Client: The feature that stands out on this target is a tryptophan in a loop, with lysines and arginines crowded around it. What are we working with?

Consultant: The target is a glycosyltransferase from a Bacillota bacterium, one of a family of enzymes that transfer sugars. The binder is a 63-residue miniprotein that lays two helices across the site. Structures and verdicts alike are computed: each binding call rests on how the interface scores in a predicted structure, and nothing here is measured.

Target sequence: MKFSLLVPRKADHGIRDHHWSLVKKRYQKLMPKVEICTGYDNSKLFCRSKAVNRAAKKATGNILIIVDADVIFEPELLEKIAAVIDLHPWIIPYKNGIFLTKEATNRFIKKGLPAKVKIKGEDIERSYLGKGQLINVMKRECFEAVQGLDERFNGWGLEDFAFRVSLDTICGKHFNMDQNVYHLWHPRAKRNHINASKNKNLYLRYLEAEDDVIKMNKLISERIK

Starting binder: MKKEILNKLIRKLDDLFRGFEDAIEESESSGIASAGIDFDEEEIFDLFEKQLDEIIDEYDKER

Predicted complex (target, then binder):
């Protein structure tokens, strides 16, 4: 069982690049057996799907972990994933994605991003239930069966939810684990919304194909890769 | 039943996306926050992402 992290990136030559250098060192220190595969999309309109798919081309592991560059988790999560990955089609390895405040992020960085993440209520800027954002785990065969992420989701989002729907339909229903994962704070860059409606309409096509293997395979094959 | 739930989601997403597009267009055209409310694009995006996640959560619970 060999894990590969697929880490989508856009270089910002600023705080997010700095945070990734620290998170990468944290992986190397705490999880040294994990292969780290970065995938870049540095185009004006960041395509997370392209970045993930590029990282996947570099990966040699049989278990893929798609994880955003500014997400951290306690190392015990890998052992828990290893215990259940053969029992489920794929995994969303958390219940709550906790977005840290600027102050909490800076405190954790000062402490060297320790293995144990101890937070209080005031350290939480916001949190979301695990729906396929932030981090996903699947066998390589599952990733390949859905042909990775749909690169037609260009900028802005919804590619992760469409990916979840494709995996649930083709590979089977995911398992949500009960842990927390943590997202480091960063200042927001100006976002481009030009494809928001296009992405919404494409996502709705995935919802229409949900639980219909024939329709979902037809939609996936449409990408022509 | 599944069709009904999906149609409800579609209507909520359409309303959310229309509101978002209107807010962004208003922000870009004014150059200054309108009507005594001071919004920038990042605040508009944050509110939109929060509302989107809430709508998807509701759909996930109902299906």
């Amino acid at each position: 069982m060999k894990f590969s992290l697929l880490v989508p990136r856009k270089a910002d030559h600023g705080i997010r690049d700095h945070h990734w250098s620290l998170v990468k060192k944290r992986y190397q220190k705490l999880m040294p057996k994990v292969e780290i595969c970065t995938g870049y999309d540095n185009s004006k309109l960041f395509c997370r799907s392209k970045a993930v798919n590029r990282a996947a081309k570099k990966a040699t592991g049989n278990i893929l972990i798609i994880v955003d560059a500014d997400v951290i988790f306690e190392p015990e999560l890998l052992e828990k994933i290893a215990a259940v990955i053969d029992l489920h089609p794929w995994i969303i390895p958390y219940k709550n994605g906790i977005f840290l405040t600027k102050e909490a992020t800076n405190r954790f960085i000062k402490k060297g991003l320790p293995a144990k993440v101890k937070i209080k209520g005031e350290d939480i800027e916001r949190s979301y239930l695990g729906k396929g954002q932030l981090i996903n785990v699947m066998k390589r065969e599952c990733f390949e069966a859905v042909q990775g992420l749909d690169e037609r989701f260009n900028g802005w989002g919804l590619e992760d939810f469409a990916f979840r729907v494709s995996l649930d339909t083709i590979c089977g229903k995911h398992f949500n684990m009960d842990q927390n994962v943590y997202h480091l704070w960063h200042p927001r860059a100006k976002r481009n919304h030009i494809n928001a409606s296009k992405n919404k309409n494409l996502y709705l096509r995935y919802l229409e194909a949900e639980d219909d293997v024939i329709k979902m395979n037809k939609l996936i094959s449409e990408r022509i890769k | 039943m599944k069709k009904e739930i999906l149609n409800k989601l579609i209507r909520k997403l359409d309303d959310l996306f229309r509101g978002f597009e209107d807010a962004i267009e208003e922000s870009e055209s004014s150059g200054i926050a309108s009507a005594g409310i001071d919004f920038d694009e990042e605040e508009i995006f944050d509110l939109f992402e929060k509302q989107l996640d809430e709508i998807i959560d509701e759909y996930d619970k109902e299906r």

Client: So the tryptophan is W156. What surrounds it, and what does the starting binder place there?

Consultant: The target's R188, K190, R191 and H193 lie on one side, and a greasier helix with Y203, L204 and L207 on the other. In the starting model, the binder's F17, F45 and F48 pack on W156. Its D46 and E49 form salt bridges with R188 and R191, while L6, I10 and L13 cover the greasy helix. This design is the first parent, and each step is compared with the best design so far.

Client: The first step is E41K, near the start of the binder's second helix. How does it fare?

Consultant: The modelled interface deteriorates sharply, so the parent stays. E41 only grazes the target's K190 and H193, and with K41 the model no longer settles on a reliable pose. A likely reason is charge: the swap removes an acid beside a basic patch and adds another positive group.

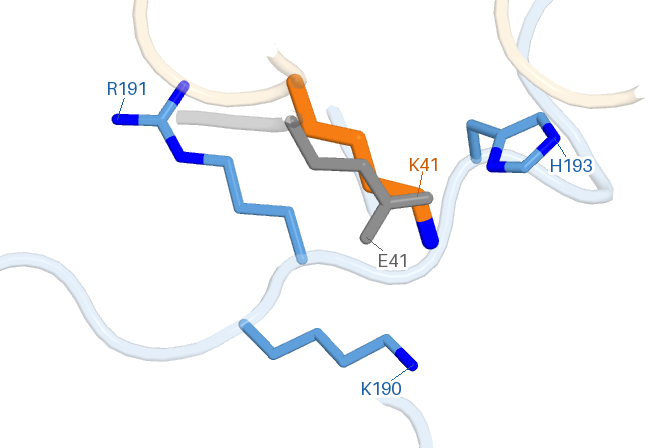
E41K laid onto the earlier design's pose, old side chain gray and new one orange, with the target's K190, R191 and H193 in blue. Each close-up shows one of several predicted models, with close polar atoms joined by dashes; a bond that most other predictions lack is treated as absent in the text.

Client: The next step joins two swaps, D14N + L52Y, one on each helix. What happens?

Consultant: It comes out far behind in the prediction, and the parent is kept. There, D14 makes a salt bridge with the target's K200, and L52 packs on L158. The variant gives no dependable pose in which to look for either contact. N14 gives up a charge and Y52 is bulkier and more polar than leucine, but the pair can't show which swap does the harm.

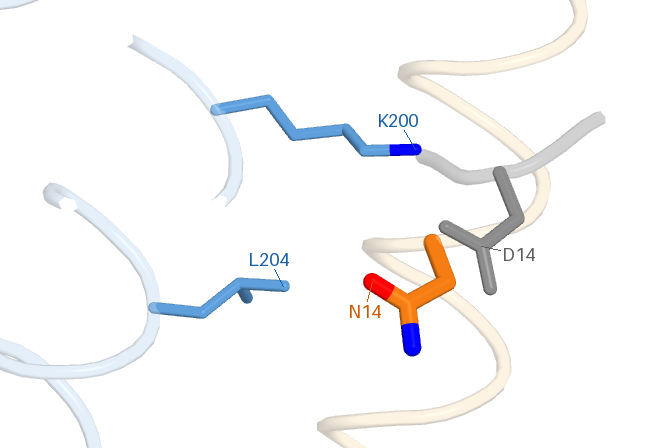
D14N, with the target's K200 and L204.

Client: Then E28R + Y59M, at the end of the first helix and late in the second?

Consultant: This pair is predicted to destabilize the complex badly, so nothing carries forward. In the parent, E28 lies loosely near the target's H193, and Y59 hydrogen-bonds to E210. No trustworthy arrangement remains with R28 and M59. Methionine can't replace tyrosine's hydroxyl, which may be part of the cost, though the arginine is equally open to blame.

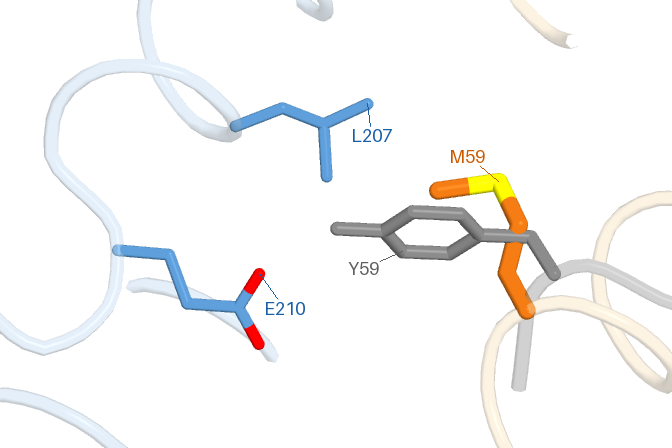
Y59M laid onto the earlier design's pose, with the target's L207 and E210.

Client: L52I is a single swap in the second helix, one greasy residue for another. Does it matter?

Consultant: Very much: the modelled interface deteriorates by a wide margin, and L52 stays. The parent's leucine packs on the target's L158, while the isoleucine variant has no pose firm enough to read. The two side chains are equal in size and differ only in branching, so the contacts don't explain so large a drop.

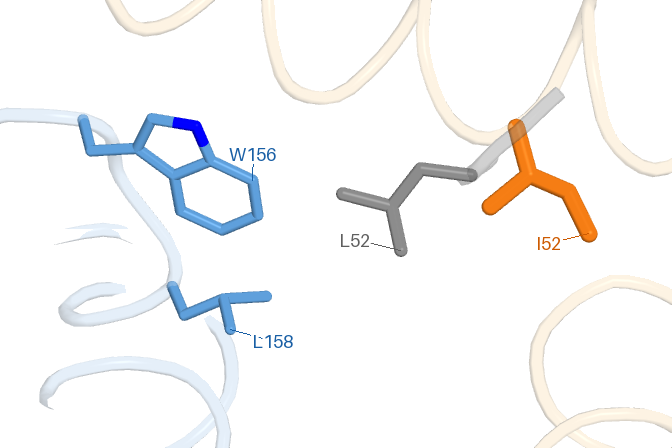
L52I, with the target's W156 and L158.

Client: What about E21I, in the first helix, which trades an acid for a greasy side chain?

Consultant: The prediction hardly moves, and the parent is retained. E21's hydrogen bond to the target's S197 disappears, and I21 only brushes H193 and A196. Elsewhere, F45 stops packing on H193 and L52 on L158. Perhaps the polar contact and the greasy one are worth about the same here, but the contacts alone would suggest a loss.

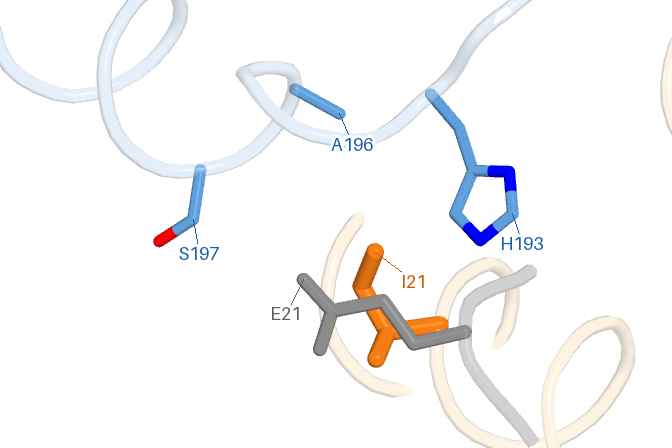
E21I, with the target's H193, A196 and S197.

Client: Back to position 41, now with E41R. Does arginine behave differently from lysine?

Consultant: No, it too comes out far behind in the prediction, and E41 remains. The light touch on the target's K190 and H193 gives way to a model without a settled pose. As with lysine, the swap puts a positive charge where the target is already positive, which probably counts against it.

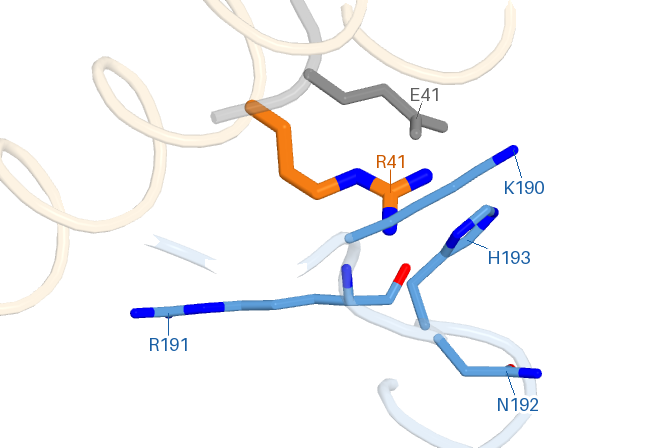
E41R laid onto the earlier design's pose, with the target's K190, R191, N192 and H193.

Client: Y59G strips position 59 down to almost nothing. What does the prediction say?

Consultant: The modelled interface is plainly worse, though not among the heaviest losses, and the parent holds. Y59's hydrogen bond to the target's E210 has no counterpart, since glycine has no side chain to offer, and the variant's pose is unreliable. Glycine also loosens helices, so the missing contact may be only part of the reason.

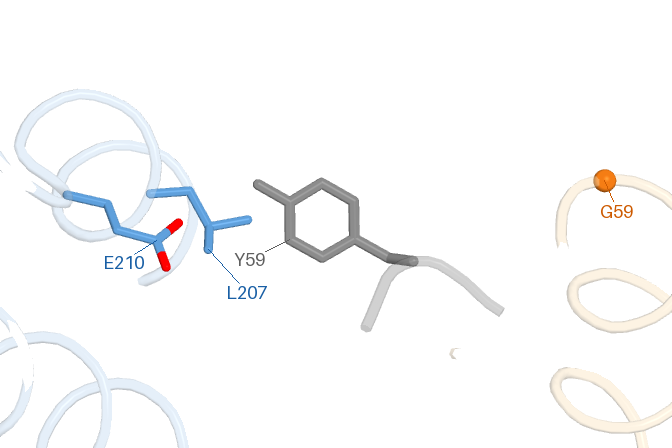
Y59G laid onto the earlier design's pose, with the target's L207 and E210.

Client: Next is E41A + K50M, both in the second helix. Is a neutral residue at 41 any easier to accept?

Consultant: Not in this pairing, which is predicted to destabilize the complex severely; the parent stands. E41 has its faint contact with the target's K190 and H193, K50 has no steady contact at all, and the variant yields no pose to rely on. Losing the acid near basic residues could matter even without adding a positive charge, but K50M may share the blame.

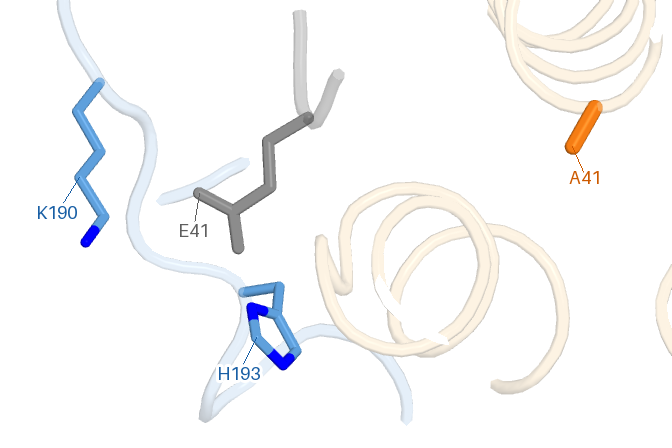
E41A laid onto the earlier design's pose, with the target's K190 and H193.

Client: D57N + D60P changes two acids near the end of the second helix. How does that go?

Consultant: It falls far behind in the prediction and is dropped. In the parent, D57 packs on the target's K131, and D60 forms a salt bridge with R164. Neither can be traced in the variant, whose pose is uncertain. Proline fits poorly within a helix and carries no charge to meet R164, so it is a reasonable suspect, but the pair doesn't separate it from N57.

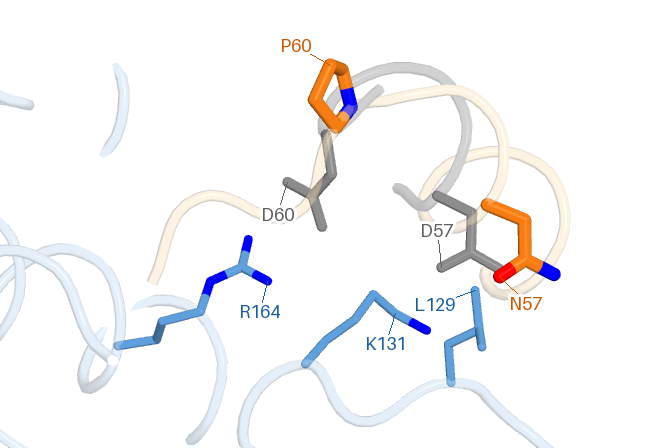
D57N and D60P laid onto the earlier design's pose, with the target's L129, K131 and R164.

Client: F45W swaps one aromatic for a larger one in the second helix. What is the result?

Consultant: The modelled interface improves by a large margin, so F45W is carried forward and W45 belongs to the new parent. F45 already packs on the target's W156, R191 and H193; W45 keeps all three and adds N192. D46 now also pairs with R191, and L52 reaches W156, while E42 loses its packing on R188. The broader aromatic surface probably suits this mix of tryptophan and basic side chains.

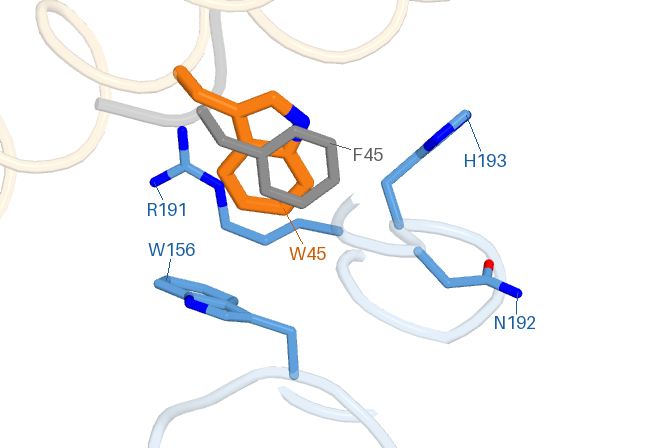
F45W, with the target's W156, R191, N192 and H193.

Client: On that parent, D53N removes a charge from the second helix. Does it show?

Consultant: Barely; the prediction is about level, and D53 stays. In the parent, D53 packs on the target's Y128 and forms a salt bridge with K131. N53 still packs on Y128 and hydrogen-bonds to K131, and D57 gains packing on L129. Asparagine is close in size and still polar, which may be why little changes.

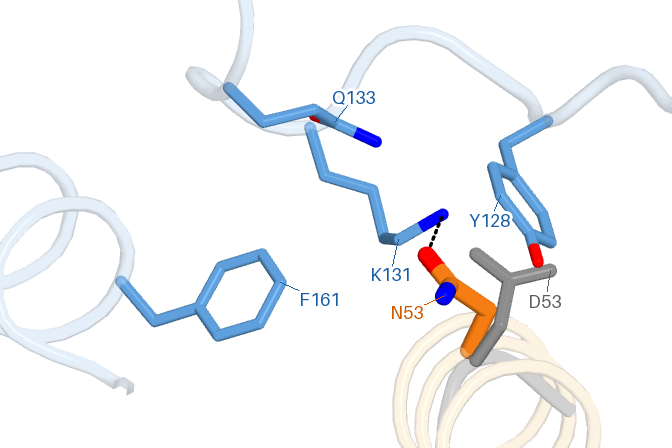
D53N, with the target's Y128, K131, Q133 and F161.

Client: S34D sits in the loop between the helices. Does an added acid help near so many basic residues?

Consultant: Not noticeably: the modelled interface holds steady, and the parent is unchanged. S34 hardly reaches the target's K190, and D34 makes no lasting contact. A charge that meets no partner would be expected to do little.

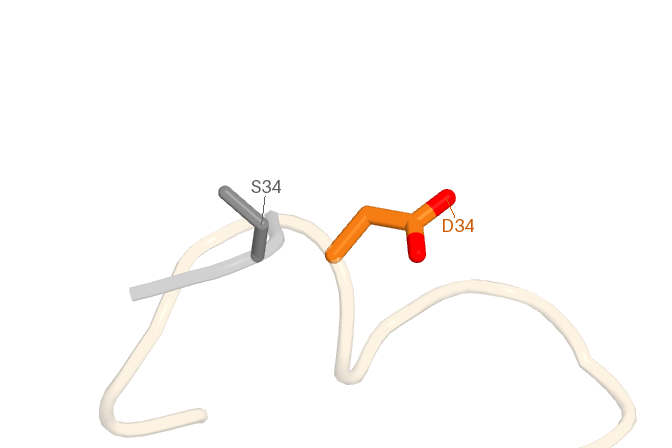
S34D in the binder's loop, where no target residue is close enough to be drawn.

Client: D46T replaces an acid in the second helix with a small, neutral side chain. What follows?

Consultant: A steep loss: the swap is predicted to destabilize the complex, and D46 is kept. In the parent, it forms salt bridges with both R188 and R191 of the target. Threonine has no charge to offer either arginine, the likeliest reason that no convincing pose survives.

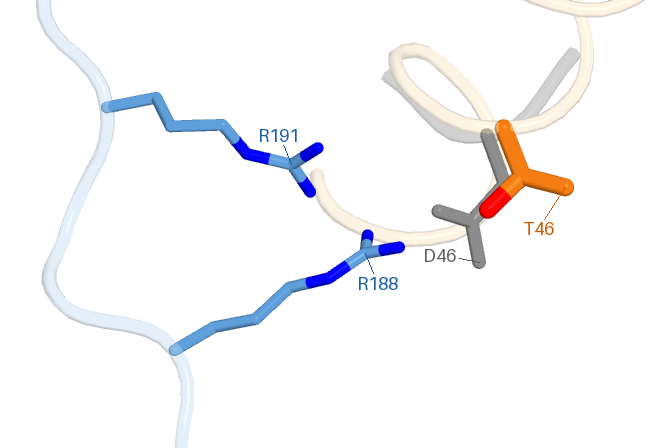
D46T laid onto the earlier design's pose, with the target's R188 and R191.

Client: L9A + D14N trims a leucine and neutralizes an acid, both in the first helix. Where does that land?

Consultant: It comes out ahead in the prediction, by a plain but not dramatic step, and both swaps enter the new parent. L9's packing on the target's L207 is gone, and A9 makes no steady contact. N14 replaces the salt bridge to K200 with a hydrogen bond. Meanwhile I10 packs on E208, L13 on L204, and E42 on R188 again. Those gains may outweigh the losses, but the pair can't say which swap brings them.

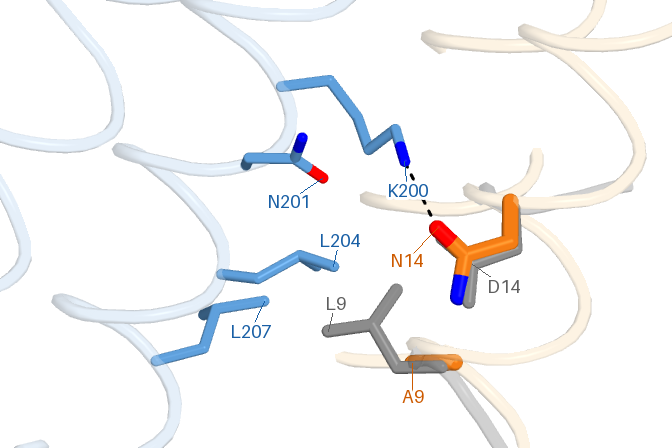
L9A and D14N, with the target's K200, N201, L204 and L207.

Client: K2E reverses the charge near the start of the first helix. Is that costly?

Consultant: Not appreciably; the result is nearly even, and K2 stays in the parent. K2's salt bridge with the target's D211 is lost, as expected when an acid faces an acid, and E42 no longer packs on R188. With so little change overall, the prediction seems to place small weight on this end of the helix.

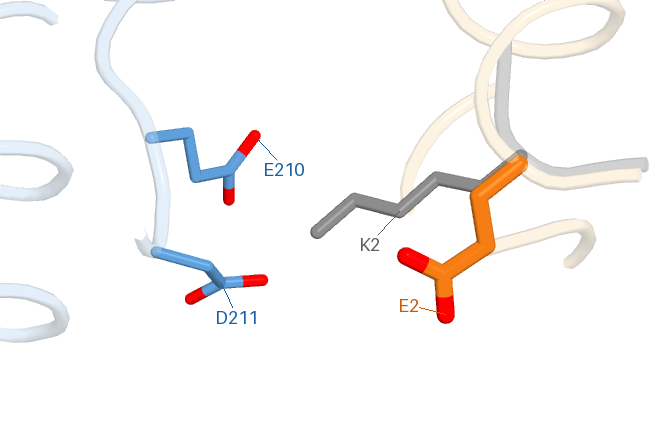
K2E, with the target's E210 and D211.

Client: And R63K, at the binder's very last residue, which keeps the positive charge?

Consultant: The modelled interface deteriorates drastically, so the parent is untouched. R63 packs on the target's E210 and forms a salt bridge with it, despite the like charges of R164 and K173 nearby. K63 makes no steady contact, and the whole binder sits in a different pose. Since the charge is the same, charge alone can't account for the drop, and the contacts don't reveal what shifts the pose.

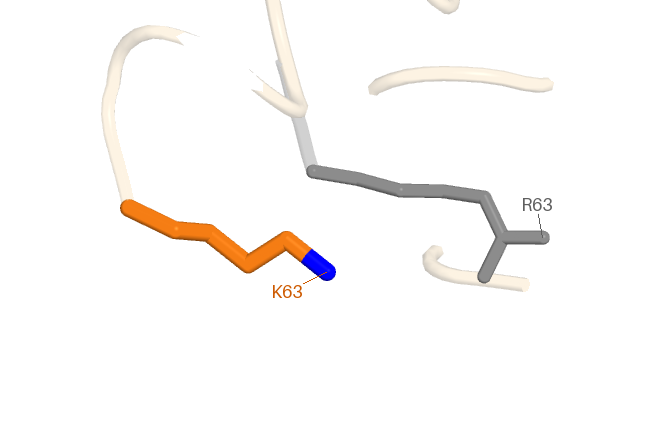
R63K, with the old binder laid onto the new pose and no target residue close enough to be drawn.

Client: Which design is best overall, then?

Consultant: The parent that carries F45W, L9A and D14N, which is predicted to be far better than the start.

Best design: MKKEILNKAIRKLNDLFRGFEDAIEESESSGIASAGIDFDEEEIWDLFEKQLDEIIDEYDKER

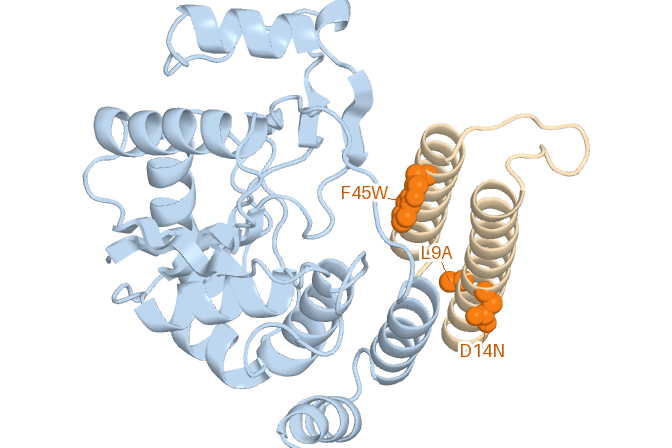
The whole complex, target pale blue and binder pale orange, with the side chains that differ from the start as orange spheres.

Client: What does this target want from a binder?

Consultant: The predictions favor a broad aromatic at 45, with F17 and F48 also packing around the target's W156. They favor leucine at 52, since even isoleucine fares badly. Along the first helix, L6, I10 and L13 cover L204 and L207; no step tests them, but the leucine at 9 appears dispensable when paired with N14.

Facing the target's arginines, the second helix needs acids. D46 is the clearest case, and E49 and D60 make similar salt bridges, though E49 is untested and D60 is changed only alongside D57. At 41, keep the acid and avoid lysine or arginine; alanine also looks poor, though only tested with K50M. Keep tyrosine at 59 to meet E210, and arginine at 63, where even lysine loses the pose.

Positions 2, 21, 34 and 53 seem more forgiving, each judged from one swap. Whether any of these designs really binds remains unknown.